Researcher: The target is glyoxalase: MDTINYNNPDSGKKGGVVFLRTTMLSTLKDFYINEAGCELWLDQRSCAILKHGNQLFGFCEASEPDLCGILTFFYTDTKMVDHMYMKLHDRTDTPPVKNDKYRIYHFFAHDPEGRRIEFQVFLHALPEY

The starting nanobody, numbered sequentially along its chain, is: QVQLVESGGGLVQPGGSLRLSCAASGSTSGIEVTGWYRQAPGEQRESVASMLFEGRTFYADSVKGRFTISRDNAKNTVALQMNSLKPEDTAVYYCHAVNPESYFGRKYWGQGTQVTVSS

All structures and binding outcomes here are computed predictions, not measurements.

What does Thr57Met do in the binder's CDR2?

Modeller: Predicted affinity is essentially unchanged. Threonine and methionine both only graze the target's Met86, so the longer side chain seems to add little. The starting design remains the running best.

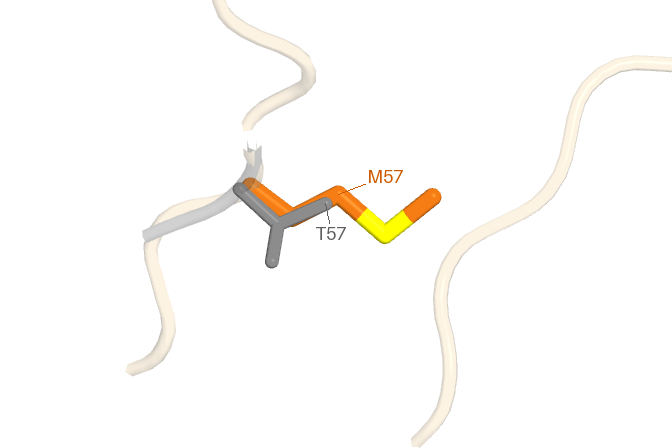
Thr57Met, with the old side chain gray and the new one orange; target residues, blue in close-ups, are too distant to be drawn here. The close-ups each come from a single predicted structure, whose polar contacts are dashed; the discussion ignores those that don't recur across predictions.

Researcher: And Arg56Lys, next door?

Modeller: That is predicted to impair binding. Arginine forms a salt bridge with the target's Asp82, hydrogen-bonds to Thr78 and lies against Thr78 and Lys79. Lysine keeps only the salt bridge, suggesting that this helix favors arginine's broad guanidinium group over positive charge alone.

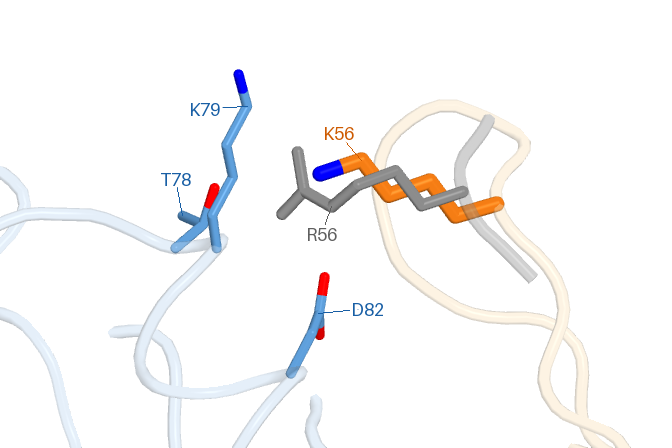
Arg56Lys beside the target's Thr78, Lys79 and Asp82.

Researcher: What about Val33Ala/Arg56Lys/Lys107Gln, with a mutation in each CDR?

Modeller: The predicted loss is large. Lys56 again keeps just its salt bridge, while Gln107 loses the charge pairing with target Asp93 and rests only on Thr94. The binder's Tyr37 and His96 also lose hydrogen bonds to the Asp93 backbone. Position 33 has no stable contact either way. The mutant fares worse than Arg56Lys alone, but the added mutations' effects cannot be separated.

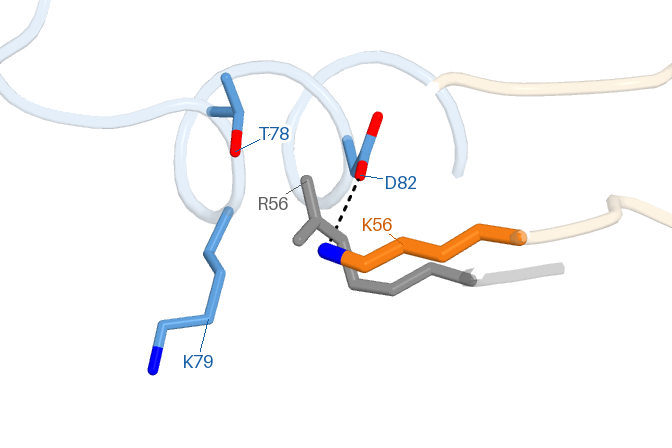
The Arg56Lys site of this mutant, with target Thr78, Lys79 and Asp82.

Researcher: How does a small side chain fare, as in Arg56Ser?

Modeller: Predicted affinity is lower. Short, neutral serine scarcely reaches the target's Asp82 and supplies neither the salt bridge nor the hydrogen bond to Thr78. A new contact between binder Leu52 and target Tyr85 apparently does not compensate.

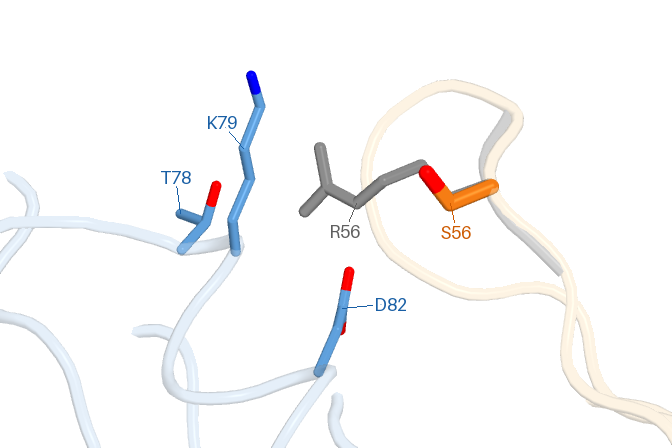
Arg56Ser with the target's Thr78, Lys79 and Asp82.

Researcher: What happens with Phe58Arg, also in CDR2?

Modeller: It is predicted to bind much worse. Phenylalanine sits against the target's Tyr85, Met86 and His89. Arginine keeps those neighbors and even hydrogen-bonds to His89, though binder His96 loses its bond to the target's Asp93 backbone. The likely cost is replacing an aromatic ring with a charge on a largely hydrophobic patch.

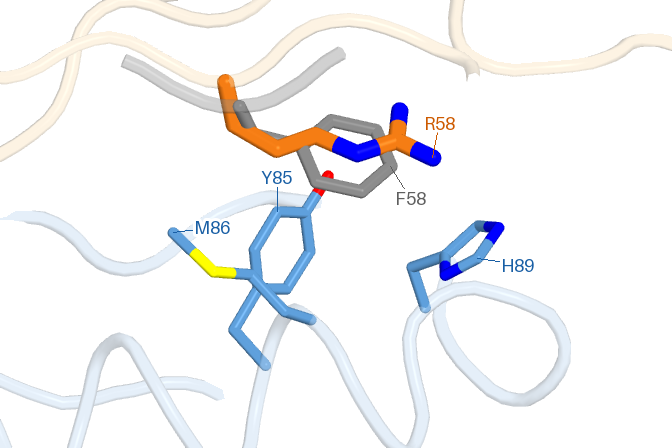
Phe58Arg among the target's Tyr85, Met86 and His89.

Researcher: And Tyr103Phe in CDR3?

Modeller: It is predicted to be harmless, with no real gain, so it is not kept. Tyrosine contacts the target's Tyr102, Ile104, His106 and Phe108 and hydrogen-bonds to Glu118. Phenylalanine, lacking the hydroxyl, settles against target Ile70 and Tyr102. The contacts do not explain why giving up so much costs so little.

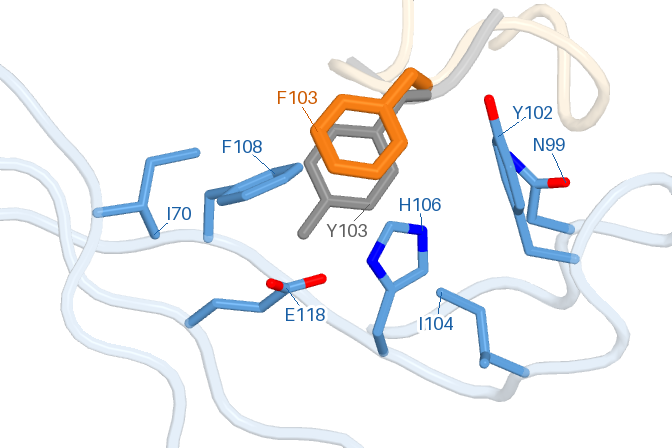
Tyr103Phe with target residues including Ile70, Tyr102, His106 and Glu118.

Researcher: What does Val33Ala/Ser102Asp/Lys107Gln do, across CDR1 and CDR3?

Modeller: Predicted affinity is higher, and this becomes the running best. The mutated sites hardly explain it: Ala33 has no stable contact, Asp102 loses serine's backbone hydrogen bond to target Asn99, and Gln107 stays against Asp93 and Thr94 without a salt bridge.

The benefit may come through CDR2, where Leu52 now meets target Tyr85 and Pro96, and the Phe53 backbone hydrogen-bonds to target Asp82. No single mutation can take the credit.

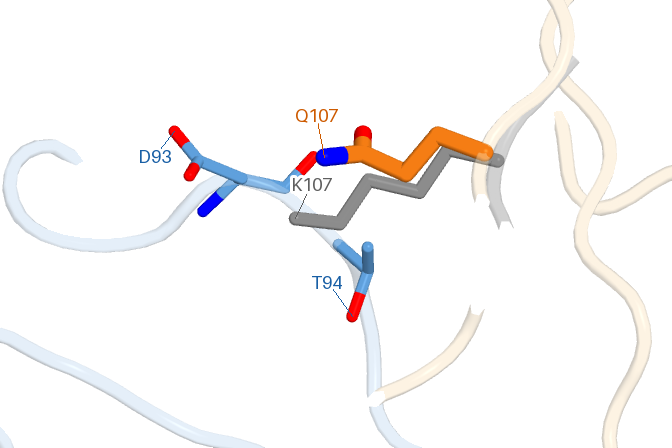
The Lys107Gln site beside the target's Asp93 and Thr94.

Researcher: On that background, what about Thr34Asp/Arg56Pro/Phe58Arg, in CDR1 and CDR2?

Modeller: This brings a large predicted loss. Proline gives up all of Arg56's contacts with the target helix. Arg58 hydrogen-bonds to target Tyr85 and Thr92 but leaves His89, while Asp34 puts a charge against the target's nonpolar Pro95 and Val97. Each could contribute, and Phe58Arg is already predicted to be very harmful alone.

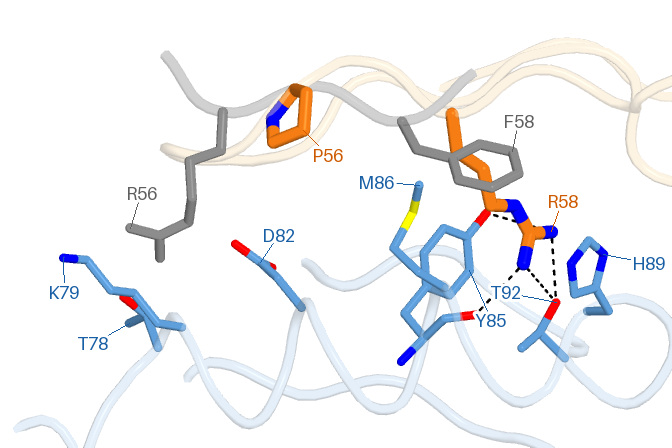
Arg56Pro and Phe58Arg with target residues including Asp82, Tyr85, His89 and Thr92.

Researcher: How about Gly105Asn in CDR3?

Modeller: It is predicted to improve binding and joins the running best. Glycine makes no lasting contact, whereas asparagine reaches the target's Val97 and hydrogen-bonds to His106. Its amide appears to use an open spot on these strands, outweighing the hydrogen bonds lost from binder Tyr37 to target Asp93 and from binder Glu101 to target Asn99.

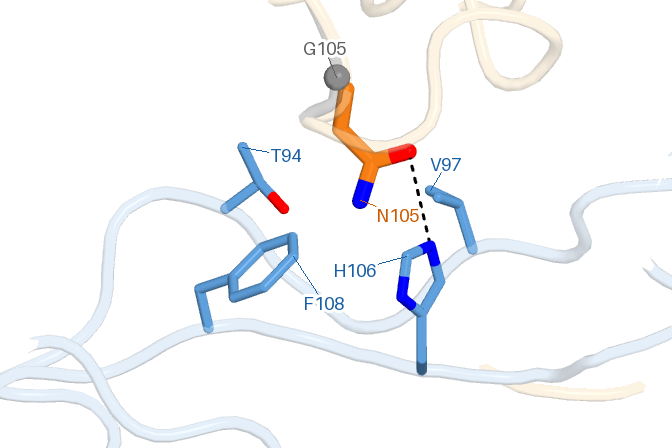
Gly105Asn with the target's Thr94, Val97, His106 and Phe108.

Researcher: What comes of Thr34Glu/Phe53Trp/Glu101Thr, spanning all three CDRs?

Modeller: Predicted affinity is far lower. None of the new residues holds a contact. Thr34's contact with target Pro95 disappears, as do Phe53's packing against target Thr78 and Tyr105 and its backbone hydrogen bonds to Asp82 and Tyr105. Binder Glu101 only skims target Asn99, so the bulkier residues at 34 and 53 are the likelier causes.

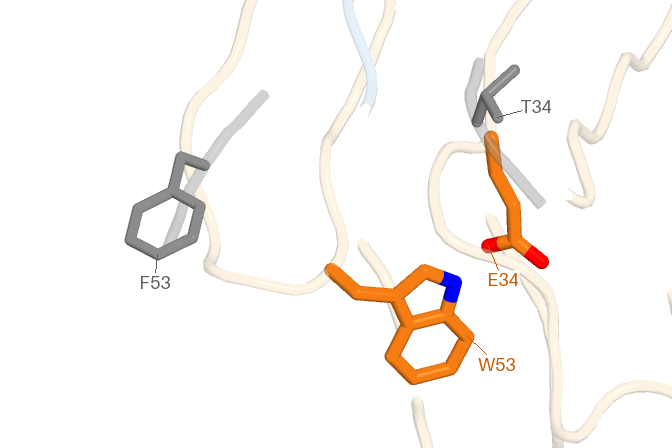
Thr34Glu and Phe53Trp, with the old binder overlaid on the new pose and no target residue near enough to draw.

Researcher: What does Arg56Lys do on the current running best?

Modeller: It is again predicted to be harmful. Lysine retains the salt bridge to target Asp82 but loses Thr78 and Lys79, and the binder's Phe53 backbone no longer bonds to Asp82. The predicted preference for arginine holds in both backgrounds.

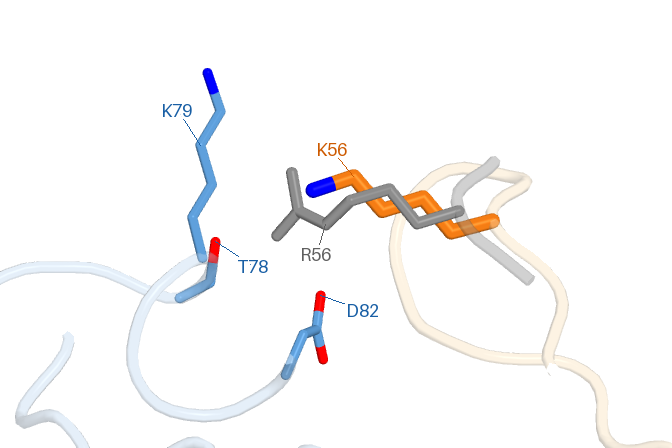
Arg56Lys next to target Thr78, Lys79 and Asp82.

Researcher: And a charge reversal in CDR1, Glu32Arg?

Modeller: The mutant is predicted to bind worse. Glutamate has no stable contact, and arginine only brushes the target's Val97 and Lys98, where like charges may repel. The interface also shifts: despite some new contacts, binder Thr34 leaves target Pro95, and binder Leu52 leaves Asp82 and Tyr85.

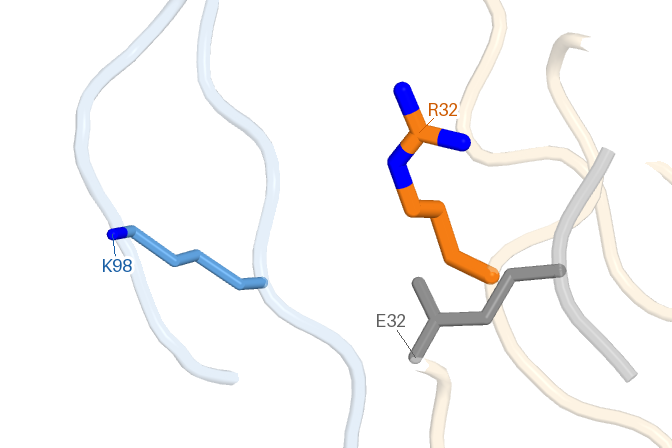
Glu32Arg near the target's Lys98.

Researcher: What about Arg56Lys/Glu101Asp/Asp102Gly, in CDR2 and CDR3?

Modeller: That gives a predicted loss. Lys56 keeps target Asp82 and bonds to Tyr105, but gives up Thr78 and Lys79. Gly102 gains a backbone hydrogen bond to target Asn99, while Asp101 makes no lasting contact. The result resembles Arg56Lys alone, so the CDR3 mutations show no sign of rescuing it.

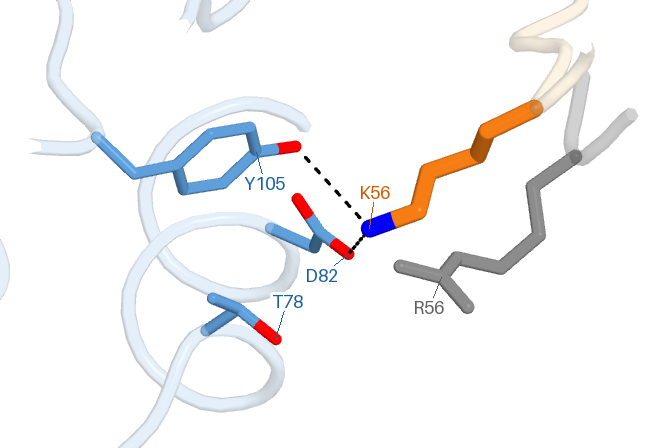
Arg56Lys with target Thr78, Asp82 and Tyr105, the old binder overlaid on the new pose.

Researcher: How does Thr34Met fare in CDR1?

Modeller: Predicted affinity is lower. Threonine rests against the target's Pro95, but methionine finds no stable partner, and binder Phe53 loses its backbone bonds to target Asp82 and Tyr105. A long side chain here may disturb the seating of CDR2, even when it is hydrophobic.

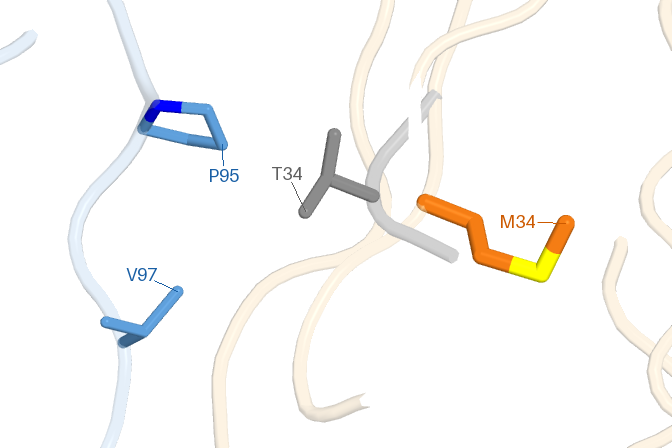
Thr34Met beside the target's Pro95 and Val97.

Researcher: And the conservative set Ser50Thr/Phe58Tyr/Asn105Ser, in CDR2 and CDR3?

Modeller: It is predicted to impair binding severely. Thr50 preserves serine's contact with target Pro95, but Tyr58 loses His89 while keeping Tyr85 and Met86. Ser105 only grazes the target and lacks the hydrogen bond to His106, probably because it is too short. The contacts point toward positions 58 and 105, though neither is isolated here.

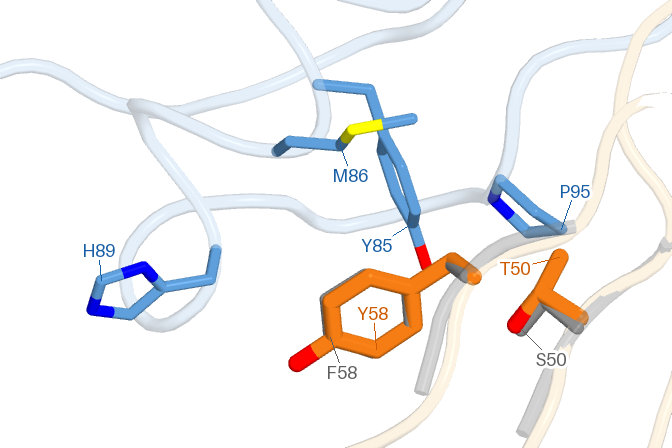
Ser50Thr and Phe58Tyr with target Tyr85, Met86, His89 and Pro95.

Researcher: What does Tyr103Thr do in CDR3?

Modeller: It is predicted to be harmful. Threonine keeps the target's Tyr102 and hydrogen-bonds to Lys101, but no longer reaches Ile104, His106, Phe108 or Glu118. Since phenylalanine is tolerated in the starting design, a large aromatic ring probably matters more than the bond to Glu118.

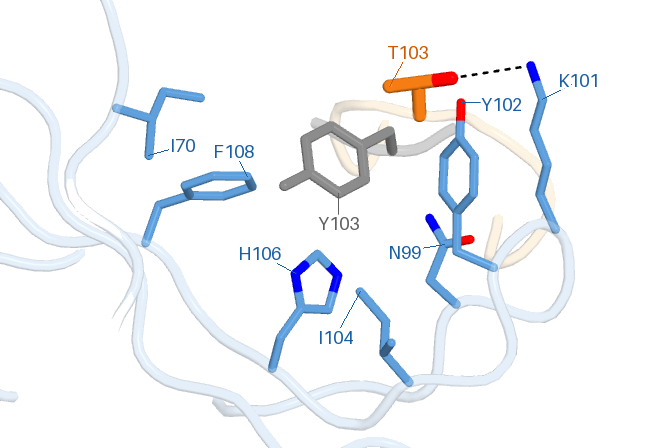
Tyr103Thr with target residues including Lys101, Tyr102, Ile104 and Phe108.

Researcher: What about Leu52Phe/Pro100Gly/Phe104Leu, in CDR2 and CDR3?

Modeller: This mutant is predicted to bind far worse. Phe52 lies against the target's Pro95 and Pro96, abandoning Asp82 and Tyr85, and neighboring Phe53 loses its backbone hydrogen bonds. Gly100 keeps the backbone bond to target Asn99 but loses Val97 and may loosen the loop. The smaller Leu104 no longer reaches target Ile70. The cost could be spread across these sites.

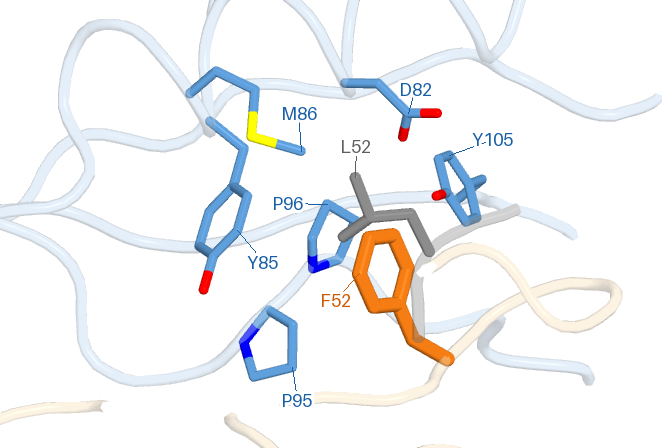
Leu52Phe with target residues including Asp82, Tyr85, Pro95 and Pro96.

Researcher: And Arg56Gln/Phe58Leu/Glu101Met, in the same loops?

Modeller: The predicted loss is large. Neutral Gln56 cannot form the salt bridge and only skims the target's Lys79 and Asp82. Leu58 holds target Tyr85 and Met86 but not His89. Met101 gains a contact with target Lys101, apparently too little to offset what CDR2 gives up.

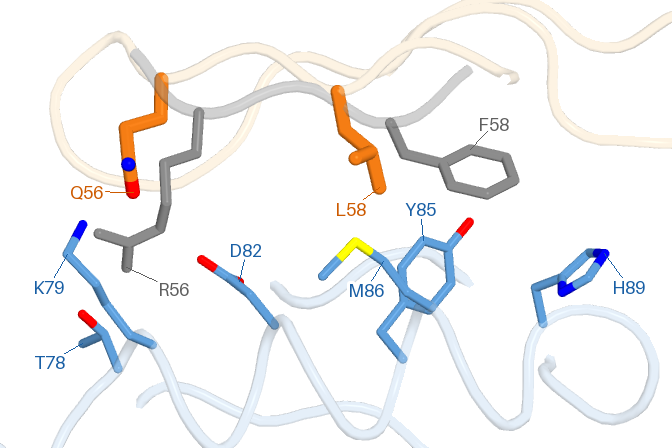
Arg56Gln and Phe58Leu with target residues including Lys79, Asp82, Tyr85 and His89.

Researcher: Which design is best overall?

Modeller: The one carrying Val33Ala/Ser102Asp/Gly105Asn/Lys107Gln. It is predicted to bind far better than the start, with a confidently modelled interface.

Its sequence is: QVQLVESGGGLVQPGGSLRLSCAASGSTSGIEATGWYRQAPGEQRESVASMLFEGRTFYADSVKGRFTISRDNAKNTVALQMNSLKPEDTAVYYCHAVNPEDYFNRQYWGQGTQVTVSS

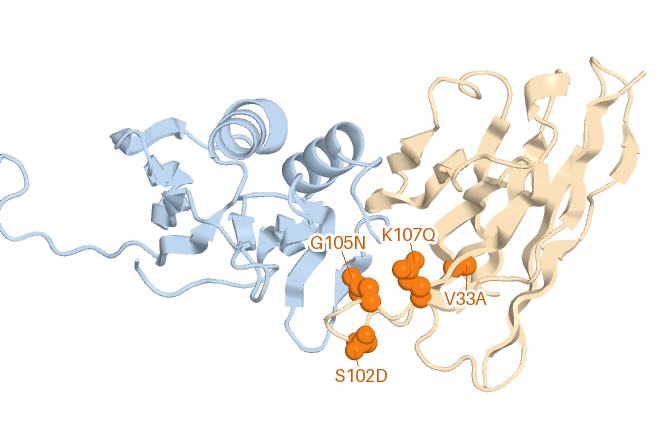
The final complex, with the target pale blue, the binder pale orange and side chains that differ from the start as orange spheres.

Researcher: What does this target want from a binder?

Modeller: Along the target helix bearing Thr78 to Met86, the predictions favor arginine at binder position 56, pairing with Asp82 while bonding to Thr78, and phenylalanine at 58, covering Tyr85, Met86 and nearby His89. The binder's Leu52 and Phe53 add hydrophobic packing, though their replacements appear only in combinations. A compact threonine at 34 suits target Pro95.

In CDR3, they favor an aromatic ring at 103 and asparagine at 105, which reaches target Val97 and His106. The binder's Val98, Pro100 and Phe104 supply nonpolar contacts around them. Ala33, Asp102 and Gln107 are supported only as a set.

The predictions argue against replacing the binder's Arg56, even with lysine, putting a charge at 58, lengthening 34, placing arginine at 32 or shrinking 103 to a small polar residue. They also caution against trading aromatic packing for a new hydrogen bond: Phe58Arg and Tyr103Thr each form one, yet both lower predicted affinity.